# Fitting an antibody Fv to a DUF6894 domain-containing protein

The surface this antibody Fv covers on its target, a DUF6894 domain-containing protein, is a patch of strands and loops where hydrophobic side chains mingle with charges of both signs. Every structure and binding change here is a computed prediction, not an observation.

Target: MPRYFFHVRDAQGLSVDMEGAILSTDEQAKREAVQAAKEMLAEKILRDEILDGAAFEVVRSDGILIAKIPLKSVIRLK

Starting Fv: VH: QVQLQESGPGLVKPSQTLSLTCSFSGFSLTIPGYAVGWIRQPSGKGLEWLAYINSEDEKRYNPSLKSRLTISKDTSKNQVSLKITSVTAADTAVYFCARNESNRFFYWGQGTLVTVSS VL: DIQMTQSTSSLSASVGDRVTITCRASQRIDEFLAWYQQKPGKAVKLLIYYADELKSGVPSRFSGSGSGTDYTLTISSLQQEDFATYFCQQLYTGNLTFGQGTKLEIK

Computed backbone of the complex, before any changes:
């Protein structure tokens, strides 16, 4: 099963996920990233932090970018 | 400061093996988000990706050239090497190494010209 | 393989002009696209790392846009130092491919 890394990119650069996670599919990794983005967004809101364009970059161990999940993309707005 | 520098032979005869070395500083190729790759550019032409190698020792090659390419790393020396076998005049180009982050080349070397000529 | 096409090989423009460079992918790439600037004898510079996201330190006169298969790089007020060749690159697949380049020349 592949290892997936959940890096965070923002205006300051890349915050590296040093451990990653072993998941069965790319689709599972995308779902985990969406959940992680919701959790990080909620924490930033509670702390009154600026959403500085932060996004998860989901990268498989072979270096392939599987998905980019902007934190703001998980917000449902009209 | 992230810096990368290519070194190579300058001139190579047809049918020989071209060997290139990328020496870098300001980062370590032990960090999962980083890879080092090679891109070439023949005179007056576009960019062609050749290969990269990441911290997990995963290697990716341009499929059209894969049979002739070998990429390797020496993490302790902060070096990445590329070999191209059986060169022809079509391999004459400026060769760049660059740090890759999620399939994008964030920092490039200045390039080194390699000419394949008898 | 995903082919990247920059239909214009060269453009002539003057300082202060608004310039738009286009790039088309042979299939949808979901904004997985980067833009690079190359000047002769210089290291290539990444400008835009995800369709419209500027790399730190890139002047704000550069902007990217697009979706699906069609993408653009725009320079809002051209400066002397912006005369260069610009390449797009798709990052959707592991076989990294570049557009042919668009050379921006002084008029």
């Amino acid at each position: 099963m592949p290892r997936y890394f959940f890096h965070v990119r923002d205006a300051q650069g890349l915050s590296v996920d040093m451990e990653g996670a072993i998941l069965s599919t790319d689709e599972q990794a995308k779902r985990e990233a969406v959940q992680a983005a919701k959790e990080m967004l909620a924490e930033k809101i509670l702390r009154d932090e600026i959403l500085d364009g932060a996004a998860f970059e989901v990268v498989r161990s072979d270096g392939i970018l599987i998905a980019k999940i902007p934190l703001k993309s998980v917000i449902r707005l009209k | 400061q992230v810096q990368l520098q290519e070194s190579g032979p300058g001139l190579v005869k047809p049918s020989q093996t071209l060997s290139l070395t990328c020496s870098f500083s300001g980062f370590s190729l032990t960090i999962p988000g980083y890879a080092v790759g090679w891109i070439r550019q023949p005179s007056g032409k576009g960019l062609e990706w050749l290969a990269y190698i990441n911290s997990e020792d995963e290697k990716r090659y341009n499929p059209s050239l894969k049979s002739r390419l070998t990429i390797s790393k020496d993490t302790s020396k902060n070096q990445v090497s590329l070999k191209i076998t059986s060169v022809t005049a079509a391999d004459t180009a400026v060769y760049f190494c660059a740090r890759n982050e999620s399939n994008r080349f964030f920092y490039w070397g200045q390039g080194t010209l390699v000419t394949v000529s008898s | 393989d995903i082919q990247m096409t920059q239909s214009t090989s060269s453009l002539s423009a003057s300082v202060g002009d608004r310039v738009t460079i286009t790039c088309r992918a042979s299939q949808r790439i979901d904004e997985f696209l980067a833009w690079y600037q190359q000047k002769p004898g210089k290291a290539v510079k990444l400008l835009i790392y995800y369709a419209d996201e500027l790399k730190s330190g890139v002047p704000s006169r550069f902007s990217g846009s697009g979706s699906g298969t069609d993408y653009t790089l725009t320079i809002s007020s051209l400066q002397q130092e912006d005369f260069a060749t610009y390449f797009c690159q798709q990052l959707y697949t592991g076989n990294l491919t570049f557009g042919q380049g668009t050379k921006l020349e002084i008029k």

Numbering runs sequentially along each chain, without an antibody scheme. Heavy and light residues belong to the binder, and each variant is compared with its parent, the best design so far.

## Heavy I31L

How does heavy I31L alter the interaction? Predicted binding is about the same. In CDR-H1, isoleucine rests against target V16. Leucine also reaches target M18, but heavy N54 loses its hydrogen bond to the target S61 backbone. Gain and loss may cancel, and isoleucine stays.

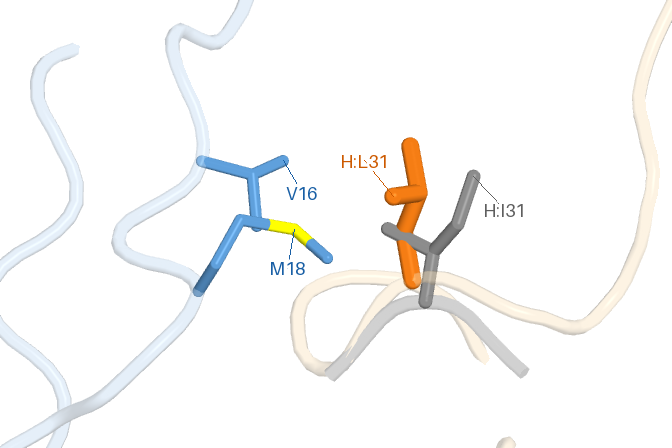
Heavy I31L, with the old side chain gray, the new one orange, and target V16 and M18 blue. Here and below, any dashes link polar atoms that lie close in one sampled model; the text counts only contacts that most of the models share.

## Light Y50R

Is light Y50R bad news for binding? Yes, predicted binding suffers badly. The CDR-L2 tyrosine lies against target K68, whereas the variant has no reliable pose. Replacing an aromatic ring with a positive charge beside lysine plausibly causes repulsion.

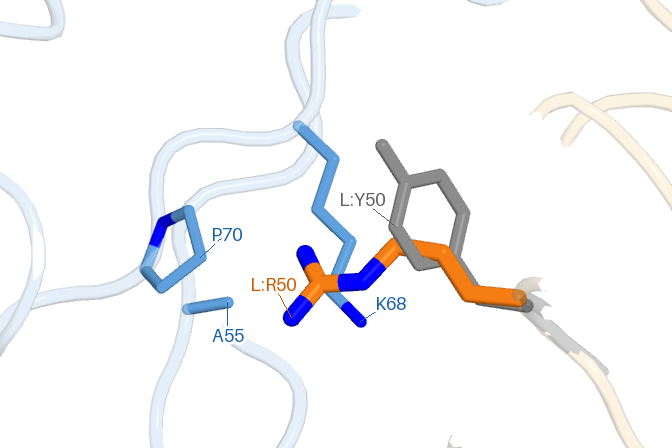
Light Y50R, laid onto the parent's pose, with target A55, K68 and P70.

## Heavy N54D

How would binding shift with heavy N54D? It is expected to weaken sharply. This CDR-H2 asparagine hydrogen-bonds to the target S61 backbone, and the variant cannot be placed confidently. The amide may be what fits here: aspartate cannot donate a hydrogen bond, and it brings negative charge near target D62.

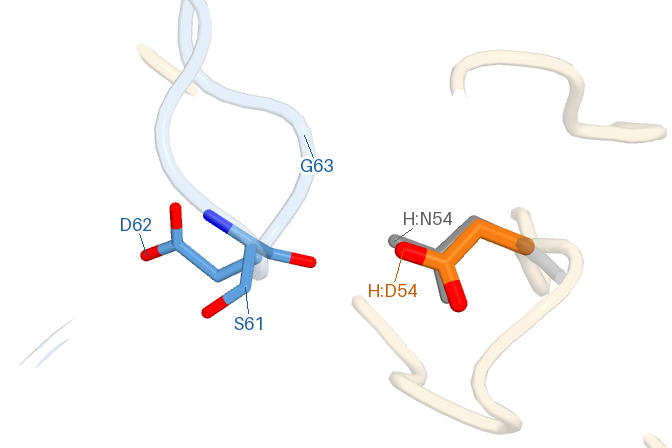
Heavy N54D, laid onto the parent's pose, with target S61, D62 and G63.

## Light G94S

Would the binder hold more firmly with light G94S? No, less firmly, by prediction. The CDR-L3 glycine only grazes target I64, and serine leaves the pose uncertain. So faint a contact explains little, though the loop may need glycine's flexibility.

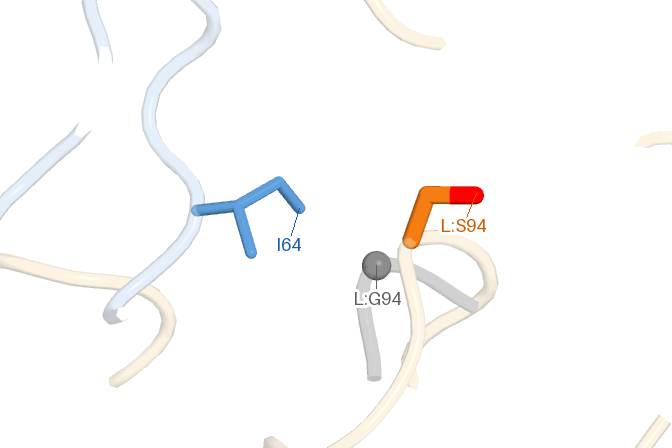
Light G94S beside target I64.

## Light E53D

With light E53D, is binding predicted to drop? No, it is predicted to rise, and this variant becomes the parent. Either acid in CDR-L2 forms a salt bridge with target K68, so the contacts do not explain the gain. Perhaps the shorter aspartate gives up less freedom on pairing.

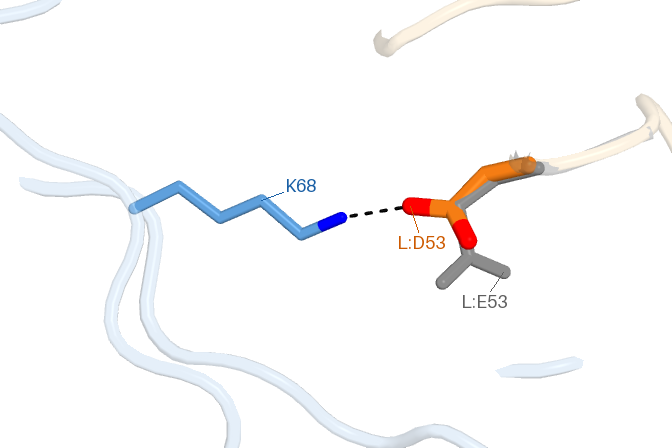
Light E53D beside target K68.

## Heavy E56W

What does heavy E56W do to the interaction? The modelled interaction is diminished. The CDR-H2 glutamate brushes target F5 and S61, while tryptophan yields no dependable pose. Its large ring may be hard to accommodate, and glutamate stays.

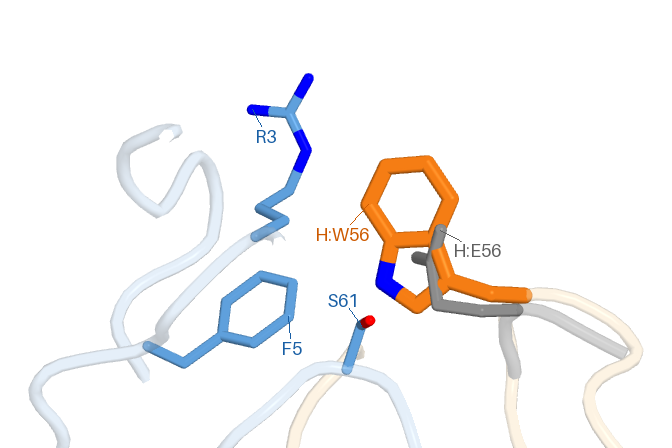
Heavy E56W with target R3, F5 and S61.

## Heavy E58S

Does heavy E58S hurt? No, predicted binding rises, and the mutation is kept. Both side chains sit against target D62 from CDR-H2. Serine preserves that contact while removing a negative charge beside an acid, which probably eases repulsion.

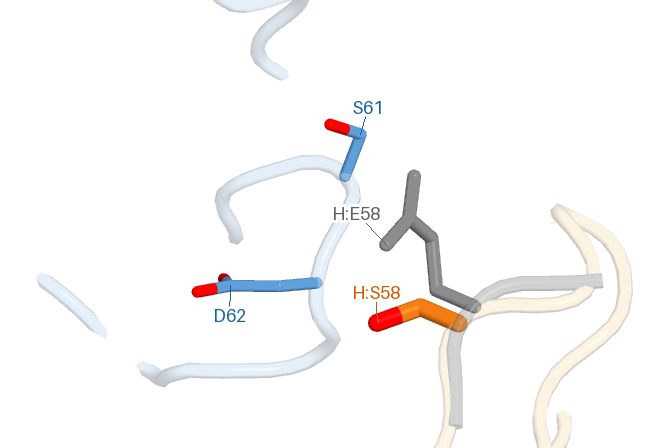
Heavy E58S with target S61 and D62.

## Heavy R104Q

Which way would binding move with heavy R104Q? It is expected to strengthen, giving a new parent. The CDR-H3 arginine forms a salt bridge with target E57 but lies close to positive target R9. Glutamine makes no lasting target contact.

Elsewhere, hydrogen bonds appear from heavy S58 and N103 to the backbones of target D62 and G63, respectively, and from light Y50 to target E57, while heavy S102 loses touch with target L65. Less repulsion and the new bonds seem to outweigh the lost bridge.

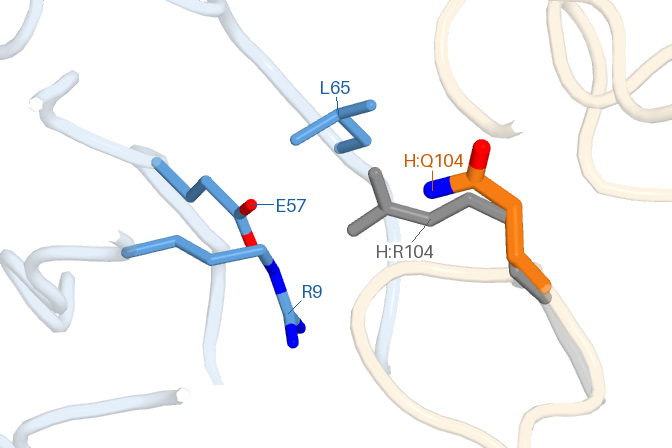
Heavy R104Q with target R9, E57 and L65.

## Heavy S102Y

Would heavy S102Y give a firmer hold? No, the computed hold is far weaker. This CDR-H3 serine hydrogen-bonds to target E57, and no convincing pose emerges with tyrosine. Both carry a hydroxyl, but the ring probably cannot fit so close to the target's strands.

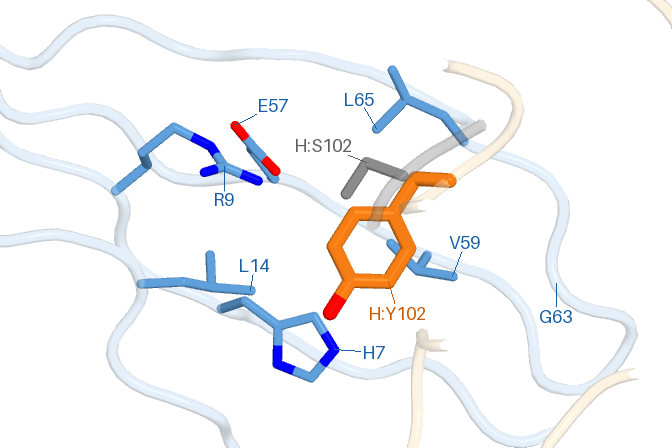
Heavy S102Y with target residues including H7, E57, V59 and L65.

## Light F32Y

If light F32Y is introduced, does predicted binding fall? No, it rises, and the mutation carries forward. The CDR-L1 phenylalanine leans on target L65. Tyrosine keeps that contact, presses against target K68 and hydrogen-bonds to its backbone. The added hydroxyl likely anchors a ring that already fits.

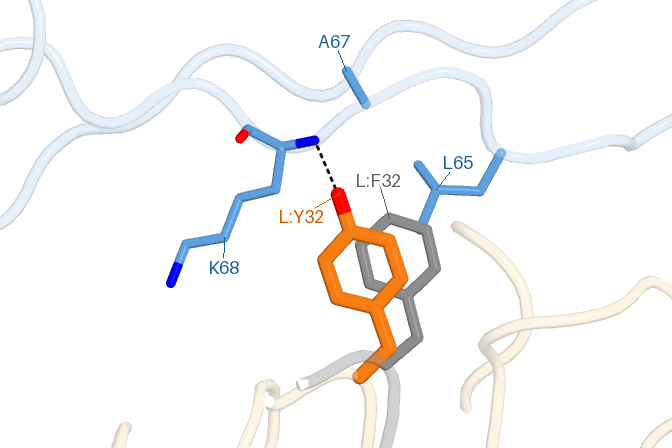
Light F32Y with target L65, A67 and K68.

## Light L96F

How does light L96F change the interaction? It greatly diminishes predicted binding. Neither side chain in CDR-L3 touches the target consistently, yet heavy N103 loses its hydrogen bond to the target G63 backbone. The effect looks indirect, perhaps because the larger ring displaces CDR-H3.

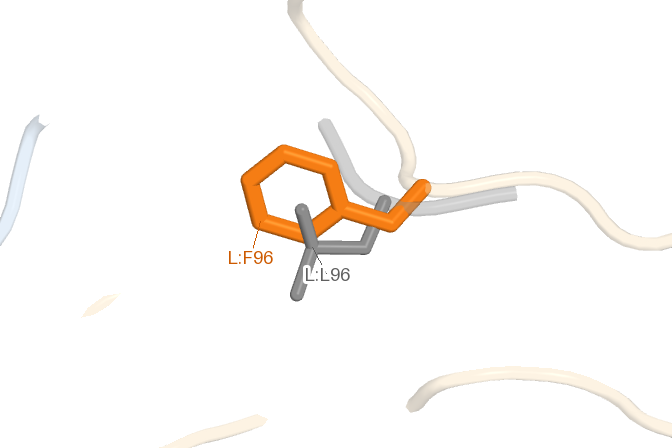
Light L96F, with no target residue near enough to draw.

## Heavy G33Y

Is heavy G33Y trouble for binding? Yes, predicted binding falls steeply. The CDR-H1 glycine skims target H7 and L14. Tyrosine packs against target H7, L14, V16 and E57 and hydrogen-bonds to target R9 and E57. These richer contacts do not explain the loss, though fitting a side chain here may strain the loop.

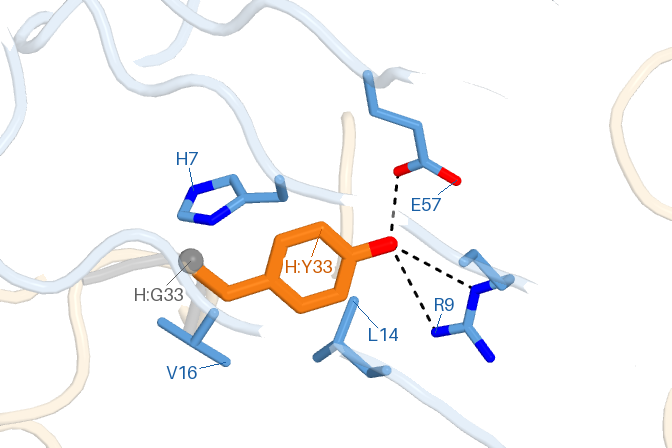
Heavy G33Y with target H7, R9, L14, V16 and E57.

## Heavy G33V

How would binding respond to heavy G33V? It is expected to weaken, so glycine stays. Where glycine hardly meets the target, valine nestles against target H7, L14 and V16. Heavy I31 gains contact with target M18, while heavy E56 comes away from target S61. As with tyrosine, added packing does not pay, suggesting that this position needs glycine's small size or backbone freedom.

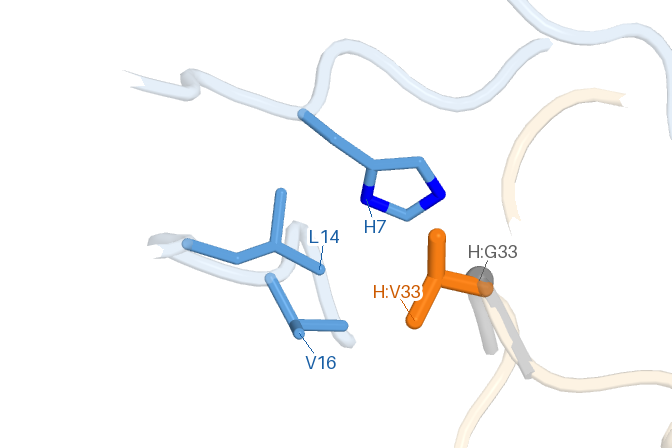
Heavy G33V with target H7, L14 and V16.

## Heavy N54H

Would heavy N54H tighten the grip? No, the modelled grip loosens. Histidine trades asparagine's hydrogen bond to the target S61 backbone for packing against target G63. Heavy Y52 also loses its bond to the target G63 backbone, and heavy E56 its contact with target S61. Together with the aspartate variant, this suggests that a compact, neutral amide suits the spot.

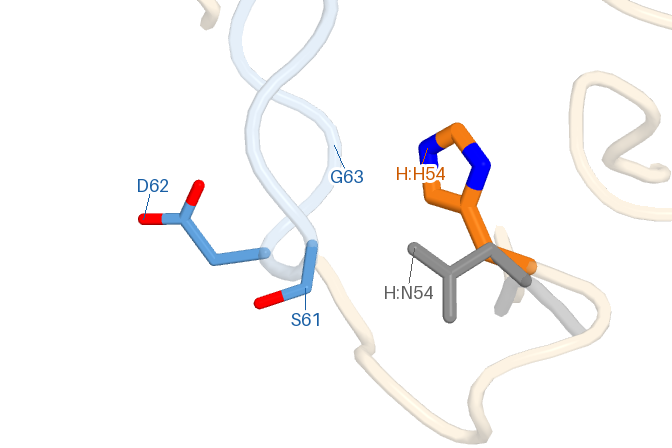
Heavy N54H with target S61, D62 and G63.

## Heavy F106T

Given heavy F106T, is binding predicted to drop? Yes, by a large margin. The CDR-H3 phenylalanine lies against target R9, which threonine scarcely reaches. Light Y49 and S56 gain hydrogen bonds to the backbones of target D10 and A11, respectively, but heavy E56 leaves target F5 and heavy N103 loses its bond to target G63. An aromatic face suits arginine's flat, charged group, and the new bonds apparently cannot replace it.

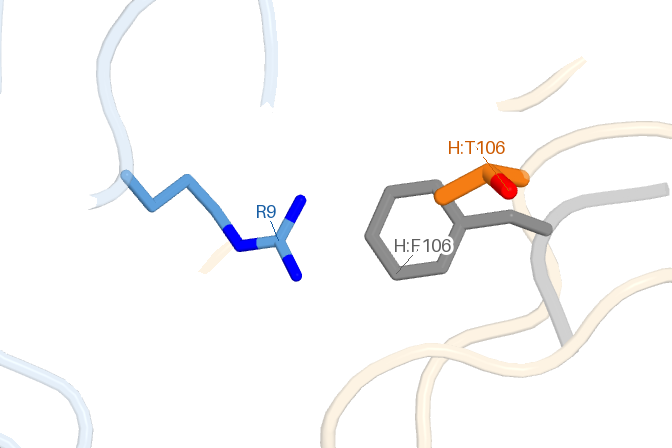
Heavy F106T beside target R9.

## What does this target want from a binder?

The best design combines light E53D and F32Y with heavy E58S and R104Q. It is predicted to bind far better than the starting Fv, with a confidently modelled interface.

Final Fv: VH: QVQLQESGPGLVKPSQTLSLTCSFSGFSLTIPGYAVGWIRQPSGKGLEWLAYINSEDSKRYNPSLKSRLTISKDTSKNQVSLKITSVTAADTAVYFCARNESNQFFYWGQGTLVTVSS VL: DIQMTQSTSSLSASVGDRVTITCRASQRIDEYLAWYQQKPGKAVKLLIYYADDLKSGVPSRFSGSGSGTDYTLTISSLQQEDFATYFCQQLYTGNLTFGQGTKLEIK

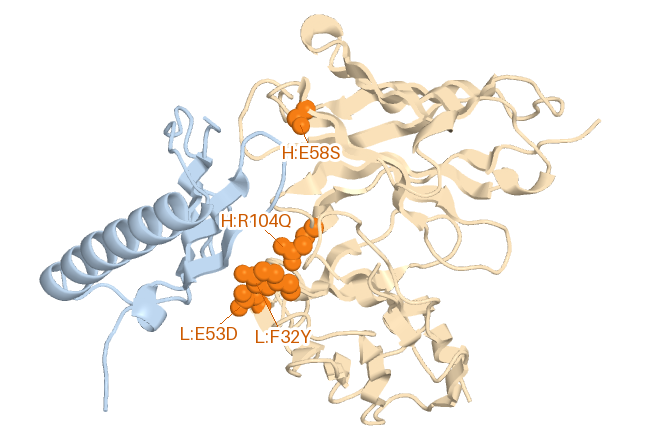
The final complex, with the target pale blue, the binder pale orange and the mutated side chains as orange spheres.

The predictions favor meeting the target's positive residues with an acid and aromatic rings. Target R9 takes heavy E101, heavy F106 and light Y49, while target K68 takes light D53, Y32 and Y50. Target E57 accepts hydrogen bonds from the hydroxyls of heavy S102 and light Y50.

Along the target loop from S61 to G63, they favor neutral hydrogen-bonding partners for the backbone: heavy Y52, N54, S58 and N103. Nonpolar heavy I31 and P32 cover the patch formed by target F5, V16 and M18.

They disfavor like charges near target R9, D62 or K68, loss of the ring at heavy F106, and extra bulk at heavy G33, N54, E56 and S102 or light G94 and L96. Added contacts alone do not ensure better predicted binding.